# Reshaping a minibinder against an iron chaperone

The starting design was a 93-residue helical minibinder set against the strands and loops of an iron chaperone from Aerococcaceae.

Target sequence: MQAYIQELQNPIQAQQLQQIYDLIQTEFPKLEYAVKWNQPMFLDHGTYIIGFSVSKHYVNVAPEIATMEHFAAEIQARQYATTKNYLKLGATDTVDLDLIRRMIAFNIEEKKDYQKFWR

Starting design: QELRLRKLSEEEREALQKFEGGLEQLKQALERGERVEVEELRAAMEFHGSELDDDNYKALKRALERAIRDPGASILQKAQRMQDAIRRILENQ

The two are predicted to dock like this:
């Protein structure tokens, strides 16, 4: 993950991802880092917990559709751009680390007995 | 094969462009001798396809599943066919 962040050309996007990575390292050290189809992601017992990509204007946070729906009201209150699958962090957005922490914790609990990669 | 999705939004187009690029990376990994499983192709389709509206995702999934499930195709052939299908979809927009 650190190597992925270091190669990003946009310093704002690098800082946004660095905050999230520091959170994961500190509070979820048991999550397994993987790169699949050139996308960084974190797994628990081989199941997908949260993944990331970047576009020209956004850092995309992908916690699965069900988690986006579960936290929909909080996401809306923060006025983040979204898709069905992505919480999108623009250049002027503050990273809500508490929300991201709760998304990760929610997925770990919801998928603790899960056997497939996706929900 | 003529694969036509409904008009793509900017976000949907970007997702398919990322998917196409990810398949190129997988093909290069296979050419270097790295092991890639069929499940990785399916997971990539599900990750990028989740950005599409439901009708477009169903059409994409149907178009790509034929390549994924072909028992006579190597993983490299499956990845190439999926990439070709995505390129045609993007060209038809």
């Amino acid at each position: 993950m650190q190597a992925y962040i270091q190669e990003l050309q946009n310093p704002i996007q690098a800082q946004q991802l660095q905050q999230i990575y520091d959170l994961i390292q500190t509070e979820f050290p048991k999550l397994e880092y993987a790169v699949k189809w050139n996308q960084p992601m974190f797994l628990d017992h081989g199941t997908y917990i949260i993944g990331f990509s970047v576009s020209k204007h956004y850092v995309n946070v992908a916690p699965e559709i069900a988690t986006m729906e579960h936290f929909a009201a909080e996401i809306q209150a923060r006025q983040y751009a979204t898709t069905k699958n992505y919480l999108k962090l623009g250049a002027t957005d503050t990273v809500d680390l508490d929300l991201i922490r709760r998304m990760i914790a929610f997925n770990i609990e919801e998928k603790k007995d899960y056997q497939k990669f996706w929900r | 094969q003529e694969l036509r999705l409904r008009k793509l939004s900017e976000e949907e187009r970007e997702a398919l462009q990322k998917f196409e690029g990810g398949l190129e990376q997988l093909k290069q990994a296979l050419e270097r001798g790295e092991r890639v499983e069929v499940e990785e192709l399916r997971a990539a389709m599900e990750f990028h396809g989740s950005e599409l509206d439901d009708d477009n995702y169903k059409a994409l999934k149907r178009a790509l599943e034929r390549a994924i499930r072909d028992p006579g195709a190597s993983i490299l052939q499956k990845a190439q066919r999926m990439q070709d299908a995505i390129r045609r979809i993007l060209e038809n927009q």

Every structure and binding outcome here is a prediction, with no experimental measurement behind it.

Binder helix 2 supplied much of the interface. Its E40, A43, A44 and H48 gathered around target W37, while F47 lay against target W37, Q39, Y48 and W118. Binder S50 hydrogen-bonded to target N85, and binder E51 rested on target Y86. From helix 1, E11 formed a salt bridge with target K88, K18 bonded to the backbone of target V54, and Q25 touched target N38. In helix 3, D54 paired with target K84. This design was the first lead, and each mutant was built on and compared with the current lead.

## 1. E11K/Q25F/F47Y

Predicted binding by the E11K/Q25F/F47Y mutant resembled that of the starting design, which remained the lead. Reversing the charge at binder position 11 exchanged the salt bridge to target K88 for contact with T83 and a hydrogen bond to the T82 backbone. Binder F25 still touched target N38, while Y47 retained only target W118. Gains and losses may have offset one another.

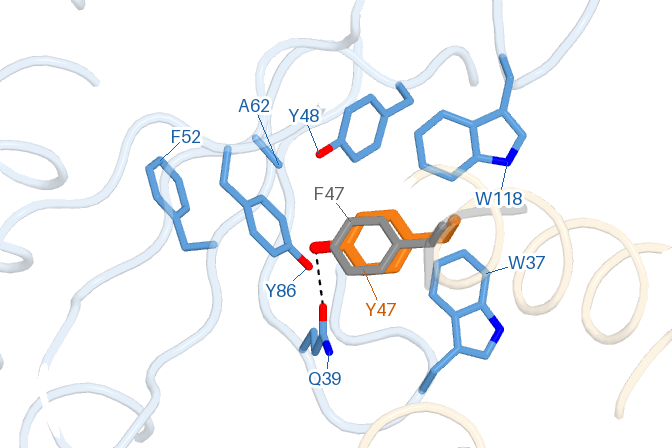
F47Y near target W37, Q39, Y48 and W118, with the old side chain gray, the new one orange and target residues blue. In every panel, a dashed line is a polar contact in that particular model; the text counts only contacts that most of the models share.

## 2. E14S/E40D/F47L

In the presence of E14S/E40D/F47L, modelled binding appeared diminished. Binder E14 had only grazed target S55 and K56, whereas E40 and F47 had both leaned on target W37. Shorter side chains might cover that tryptophan less well, but the mutant had no reliable pose to confirm this.

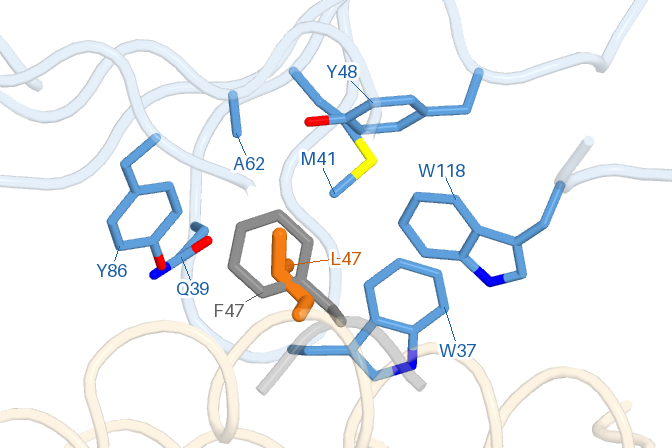
F47L among target W37, Q39, Y48 and W118.

## 3. Q25N

As for Q25N, the binder was predicted to bind about as well as before, and the replacement was not kept. The shorter amide in helix 1 scarcely reached target N38, suggesting that the glutamine's packing there had contributed little.

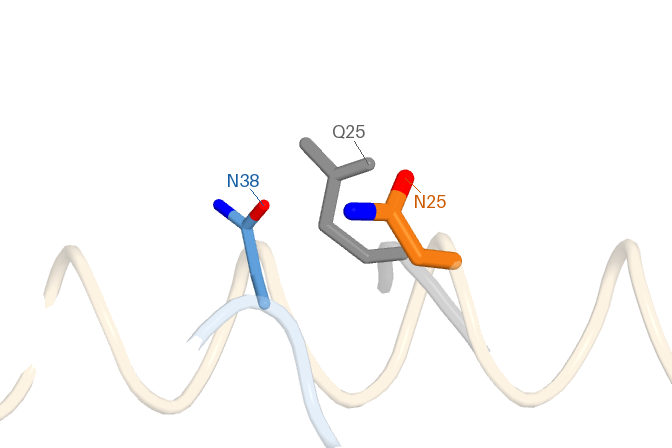
Q25N beside target N38.

## 4. F47Y

Introducing F47Y left predicted affinity essentially unchanged, so the lead kept phenylalanine. The tyrosine hydrogen-bonded to target Q39 and lay against Q39, A62 and W118, giving up W37 and Y48. Binder F19 and L23 meanwhile reached target W37. The site apparently accommodated either aromatic ring.

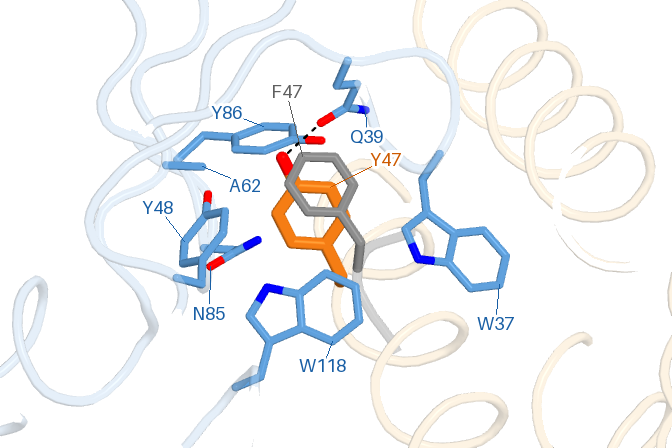
F47Y with target W37, Q39, Y48, A62 and W118.

## 5. E51D/L52F

Computed binding by the E51D/L52F mutant trailed that of the current lead, and its placement was uncertain. Binder E51 had rested on target Y86, while the loop residue L52 had no lasting target contact. Aspartate may have been too short to reach that ring, though the bulkier loop residue could also have mattered.

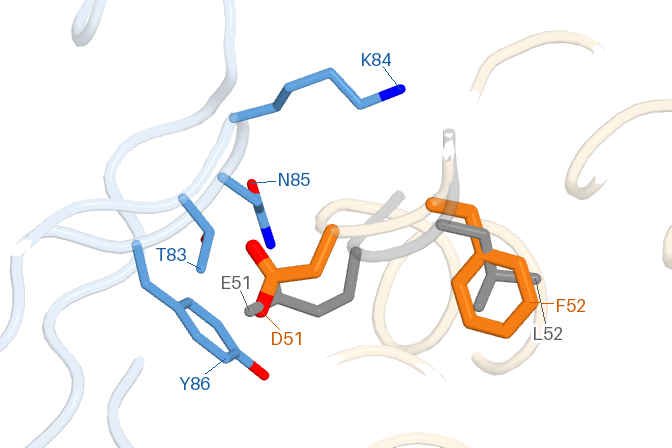
E51D/L52F laid onto the earlier design's pose, near target T83, K84, N85 and Y86.

## 6. E11V/E40A/S50N

With E11V/E40A/S50N present, predicted binding was weaker. The original residues had supplied a salt bridge to target K88, packing against W37 and a hydrogen bond to N85, respectively. Valine cannot form a salt bridge and alanine offers little surface, but without a dependable pose these remained only possible causes.

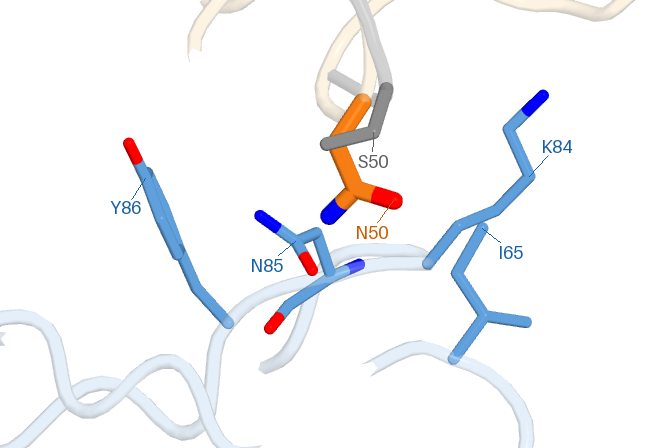
S50N laid onto the earlier design's pose, near target K84, N85 and Y86.

## 7. E40K/L52I/D54K

As for E40K/L52I/D54K, the binder ended up with poorer predicted binding and no settled pose. Binder D54 had paired with target K84, and binder E40 had lain on target W37, next to K36. Placing lysines near these target lysines plausibly introduced repulsion, although the effect of the loop replacement L52I could not be separated.

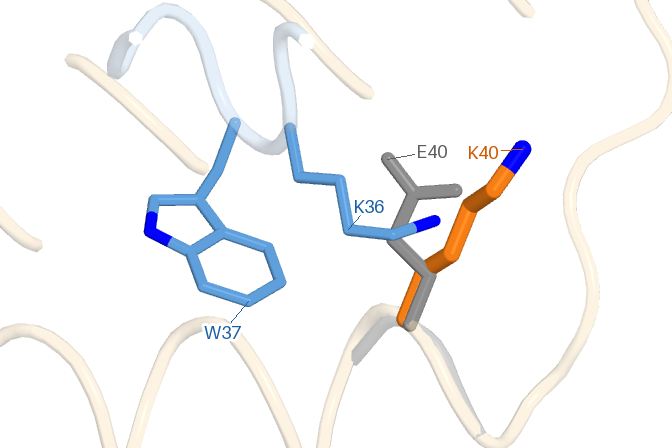
E40K laid onto the earlier design's pose, beside target K36 and W37.

## 8. E51L

Introducing E51L increased predicted affinity, and this mutant became the current lead. At the end of helix 2, leucine kept the contact with target Y86 and added N60. A nonpolar side chain probably suited the tyrosine ring better than a carboxylate, which is costly to remove from water. Farther away, binder G21 gained a hydrogen bond to target N38, and binder Q25 and E40 gained bonds to target W37.

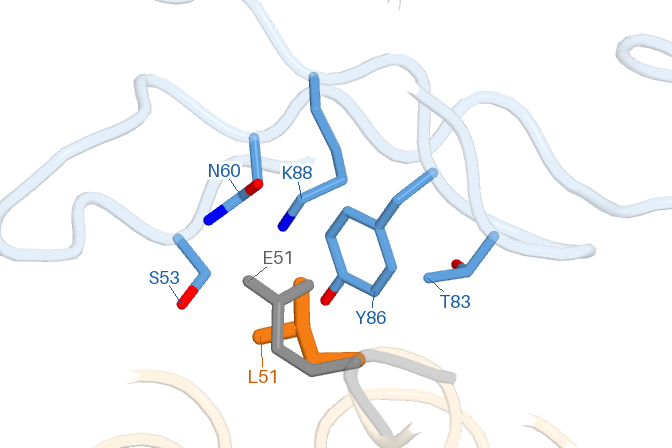
E51L near target N60 and Y86, with the old binder laid onto the new pose.

## 9. F47R/S50L/L52V

Predicted binding by the F47R/S50L/L52V mutant fell far behind that of the current lead, with no trustworthy pose. Binder F47 had nestled among target W37, Q39, Y48, G51 and W118. Binder S50 had bonded to target T83 and N85, while L52 only brushed target T83. Burying a charge in the aromatic site was a likely penalty, though it was not tested alone.

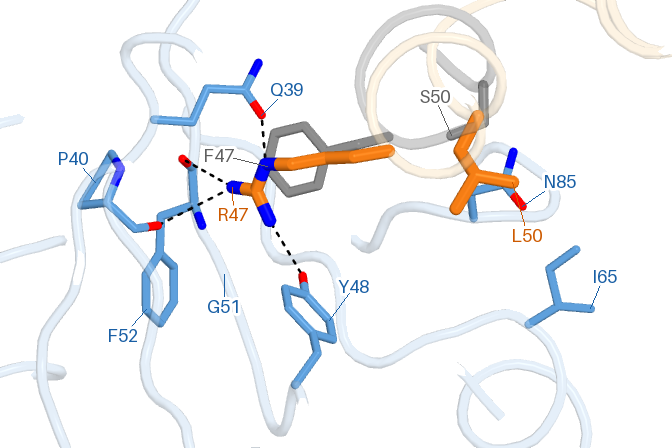
F47R/S50L near target Q39, Y48, G51 and N85.

## 10. E10Q/A44R/E46D

In the presence of E10Q/A44R/E46D, computed binding appeared greatly diminished. Binder E10 had formed a salt bridge with target K56, and binder A44 and E46 had touched target W37 and W118, respectively. No clear pose emerged, but losing the charge pair or crowding the target's W37 with arginine could have contributed.

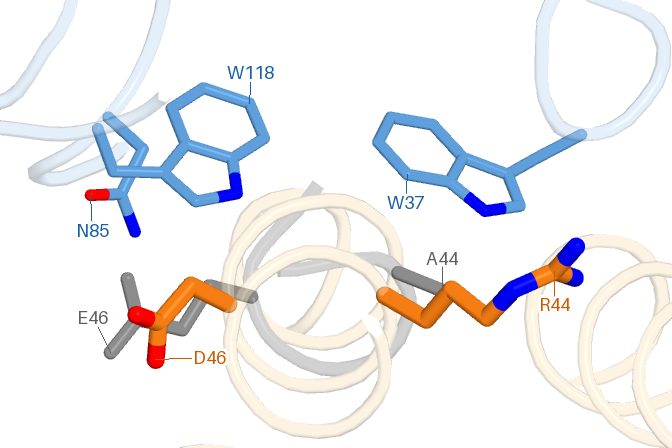
A44R/E46D with target W37, N85 and W118.

## 11. E11D/S50G

As for E11D/S50G, the binder was predicted to bind better, and both replacements joined E51L in the current lead. Binder D11 preserved the glutamate's hydrogen bond to target S55, contact with Y58 and salt bridge to K88. Binder G50 kept a backbone bond to target T83 but let go of N85, and binder F47 gained target M41. A shorter acid has less flexibility to lose on binding, and glycine may have let helix 2 settle differently, but the contacts did not clearly explain the gain.

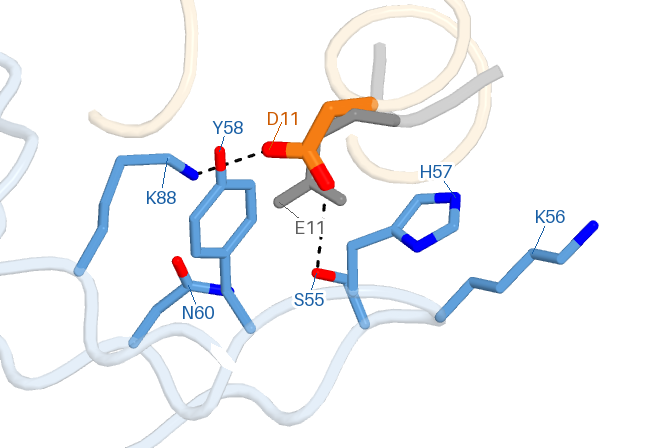
E11D among target S55, Y58 and K88.

## 12. G22T/A44V/E46K

Introducing G22T/A44V/E46K left expected affinity about the same, and the lead stood. Binder T22 made fuller contact with target W37 than glycine had, V44 stayed on that ring, and K46 settled against target W118. Binder L26 and F47 lost some packing, perhaps cancelling these additions.

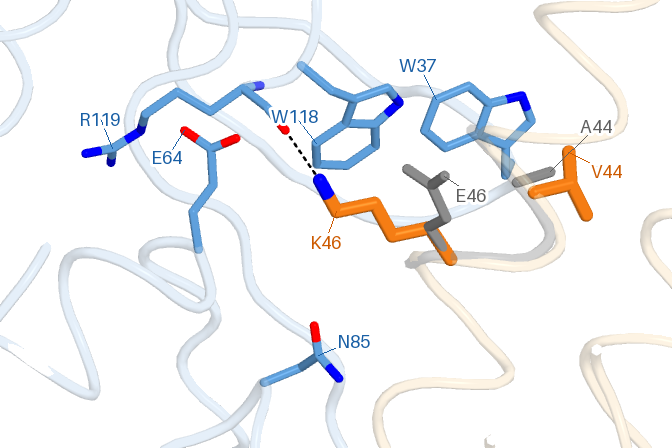
A44V/E46K near target W37, N85 and W118.

## 13. E14Y/A44F/F47Y

Modelled binding by the E14Y/A44F/F47Y mutant trailed that of the current lead by a wide margin, and it could not be placed reliably. Binder E14 had touched target S55 and bonded to the K56 backbone, while binder A44 and F47 had lain against target W37. Since F47Y alone had been tolerated in the starting design, suspicion fell more on the new rings at positions 14 and 44.

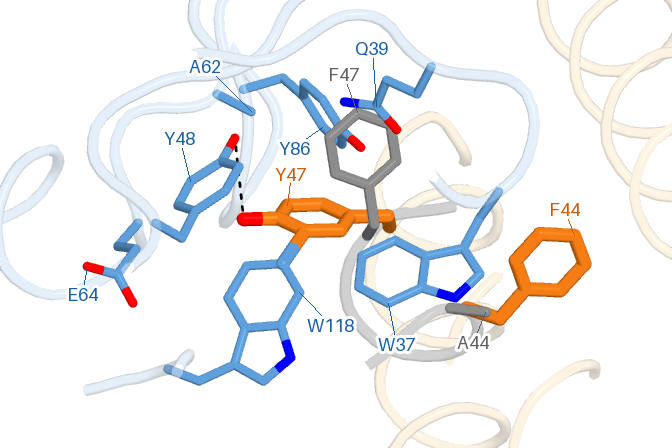
A44F/F47Y among target W37, Q39, Y48 and W118.

## 14. E14T

With E14T in place, predicted binding dropped sharply. Threonine lost the hydrogen bond to the backbone of target K56 and hardly met S55, and binder F47 lost target M41. The short, branched side chain probably lacked glutamate's reach, and it may also have suited helix 1 less well.

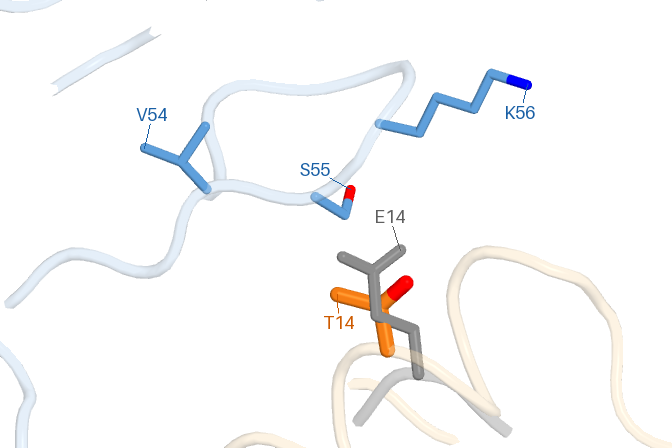
E14T beside target V54, S55 and K56.

## 15. E46D

As for E46D, predicted binding ended up much as before, and the lead was unchanged. Binder E46 had only skimmed target N85 and W118, so aspartate's lack of a stable contact apparently cost little. In hindsight, this pointed toward E10Q or A44R in mutant 10, although that mutant came from an earlier lead.

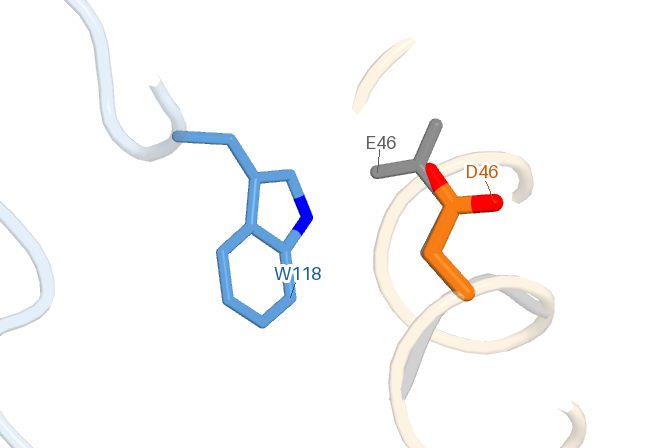
E46D near target W118.

## 16. Q25S/R35V/N56H

Introducing Q25S/R35V/N56H raised computed affinity, and all three replacements were carried forward. Binder S25 hydrogen-bonded to target N38, where glutamine had made only glancing contact with W37 and N38. Binder positions 35, in a loop, and 56, in helix 3, had no persistent target contact before or after. The new bond was the most visible explanation, but indirect effects from the other two remained possible.

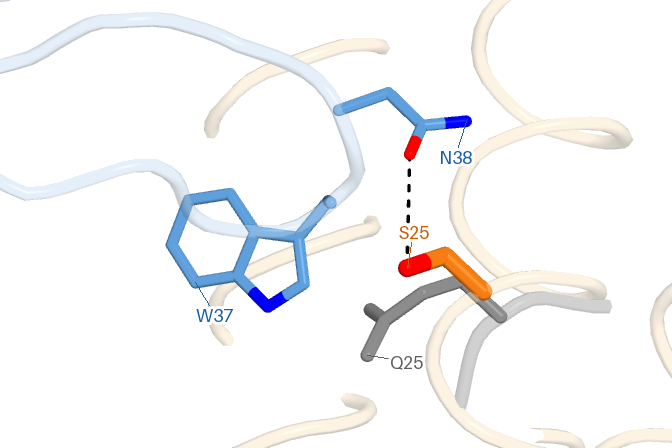
Q25S beside target W37 and N38.

## 17. E14S/V38D/A43M

Predicted binding by the E14S/V38D/A43M mutant fell short of the current lead's. Binder S14 lost hold of target S55 and K56, and the neighboring helix 1 residues D11, K18 and G21 also lost contacts. Binder M43 reached target K36, F117 and W118, where alanine had touched W37 and W118. Position 38 stayed off the interface. The gains along helix 2 seemingly did not repay the loosening of helix 1.

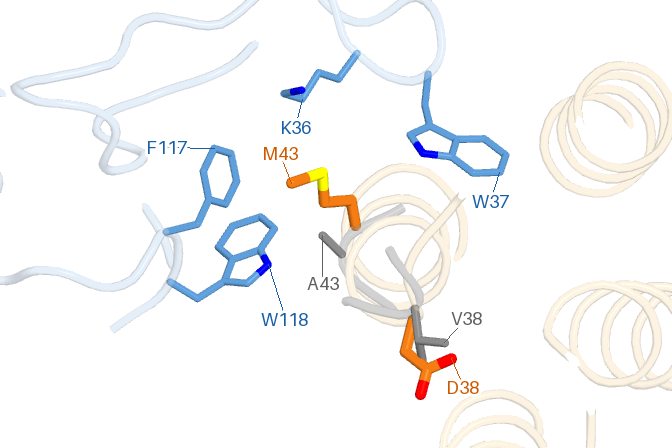
V38D/A43M with target K36, W37, F117 and W118.

## 18. E14S/K18N

In the presence of E14S/K18N, modelled binding appeared reduced. Binder S14 still touched target S55 and bonded to the K56 backbone, though it no longer packed against K56. Binder N18 preserved the bond to target V54. Elsewhere, binder G21 lost target N38 and binder F47 lost target W118, while E10 and D11 of the binder gained packing. These mixed changes offered no simple explanation.

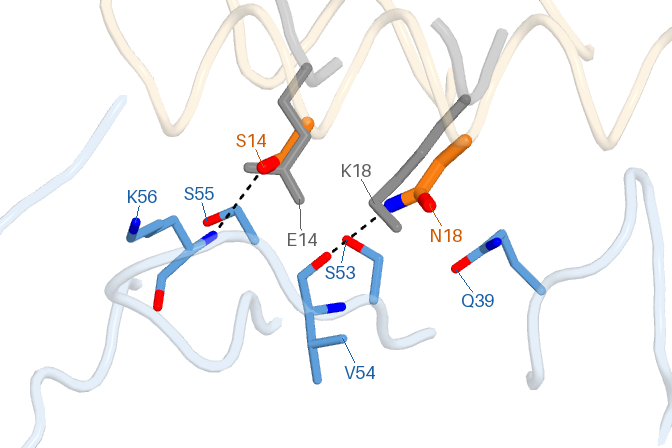
E14S/K18N near target V54, S55 and K56.

## 19. E14S

As for E14S alone, the binder was predicted to bind worse. Serine only brushed target S55, whereas glutamate had lain along S55 and K56 and bonded to the K56 backbone. This replacement may therefore have contributed to the previous two results. Serine lacked the packing against target K56 in all three, suggesting that side-chain length mattered even when the hydrogen bond survived.

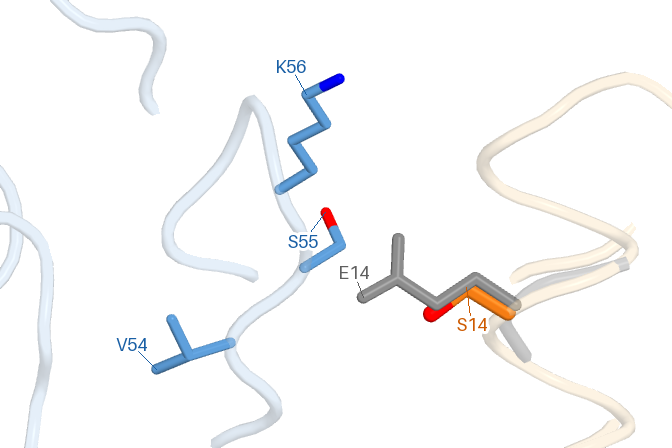
E14S beside target V54, S55 and K56.

## The final design and what the target favors

The best design was mutant 16, which carried E11D/Q25S/R35V/S50G/E51L/N56H relative to the start. It was predicted to bind far better than the starting design, with a confidently modelled interface.

Final sequence: QELRLRKLSEDEREALQKFEGGLESLKQALERGEVVEVEELRAAMEFHGGLLDDDHYKALKRALERAIRDPGASILQKAQRMQDAIRRILENQ

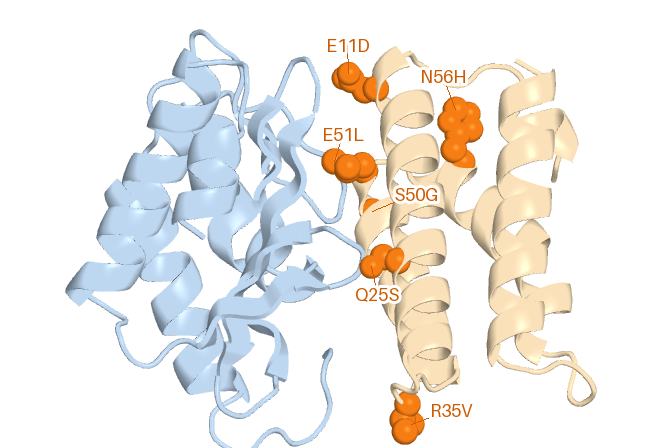
The final complex, with the target pale blue, the binder pale orange and side chains that differ from the start as orange spheres.

The predictions favored a nonpolar center around target W37, Y48 and W118. That meant an aromatic residue at binder position 47, where tyrosine did about as well as phenylalanine, and small residues at 43 and 44. Leucine at binder position 51, against target N60 and Y86, was the only gain traced to a single replacement.

Around that center, the predictions favored polar side chains of suitable length. The clearest case was glutamate at binder position 14, reaching target S55 and K56. Acids at binder positions 10, 40 and 54 matched target K56, K36 and K84, respectively. Aspartate at 11, serine at 25 and glycine at 50 were favored too, though only in combinations, while position 46 tolerated change.

The predictions argued against shortening binder E14 to serine or threonine. More tentatively, because the evidence came from combined replacements, they also disfavored a nonaromatic residue at 47, a bulky one at 44, and removing or reversing the negative charges that faced the target's lysines.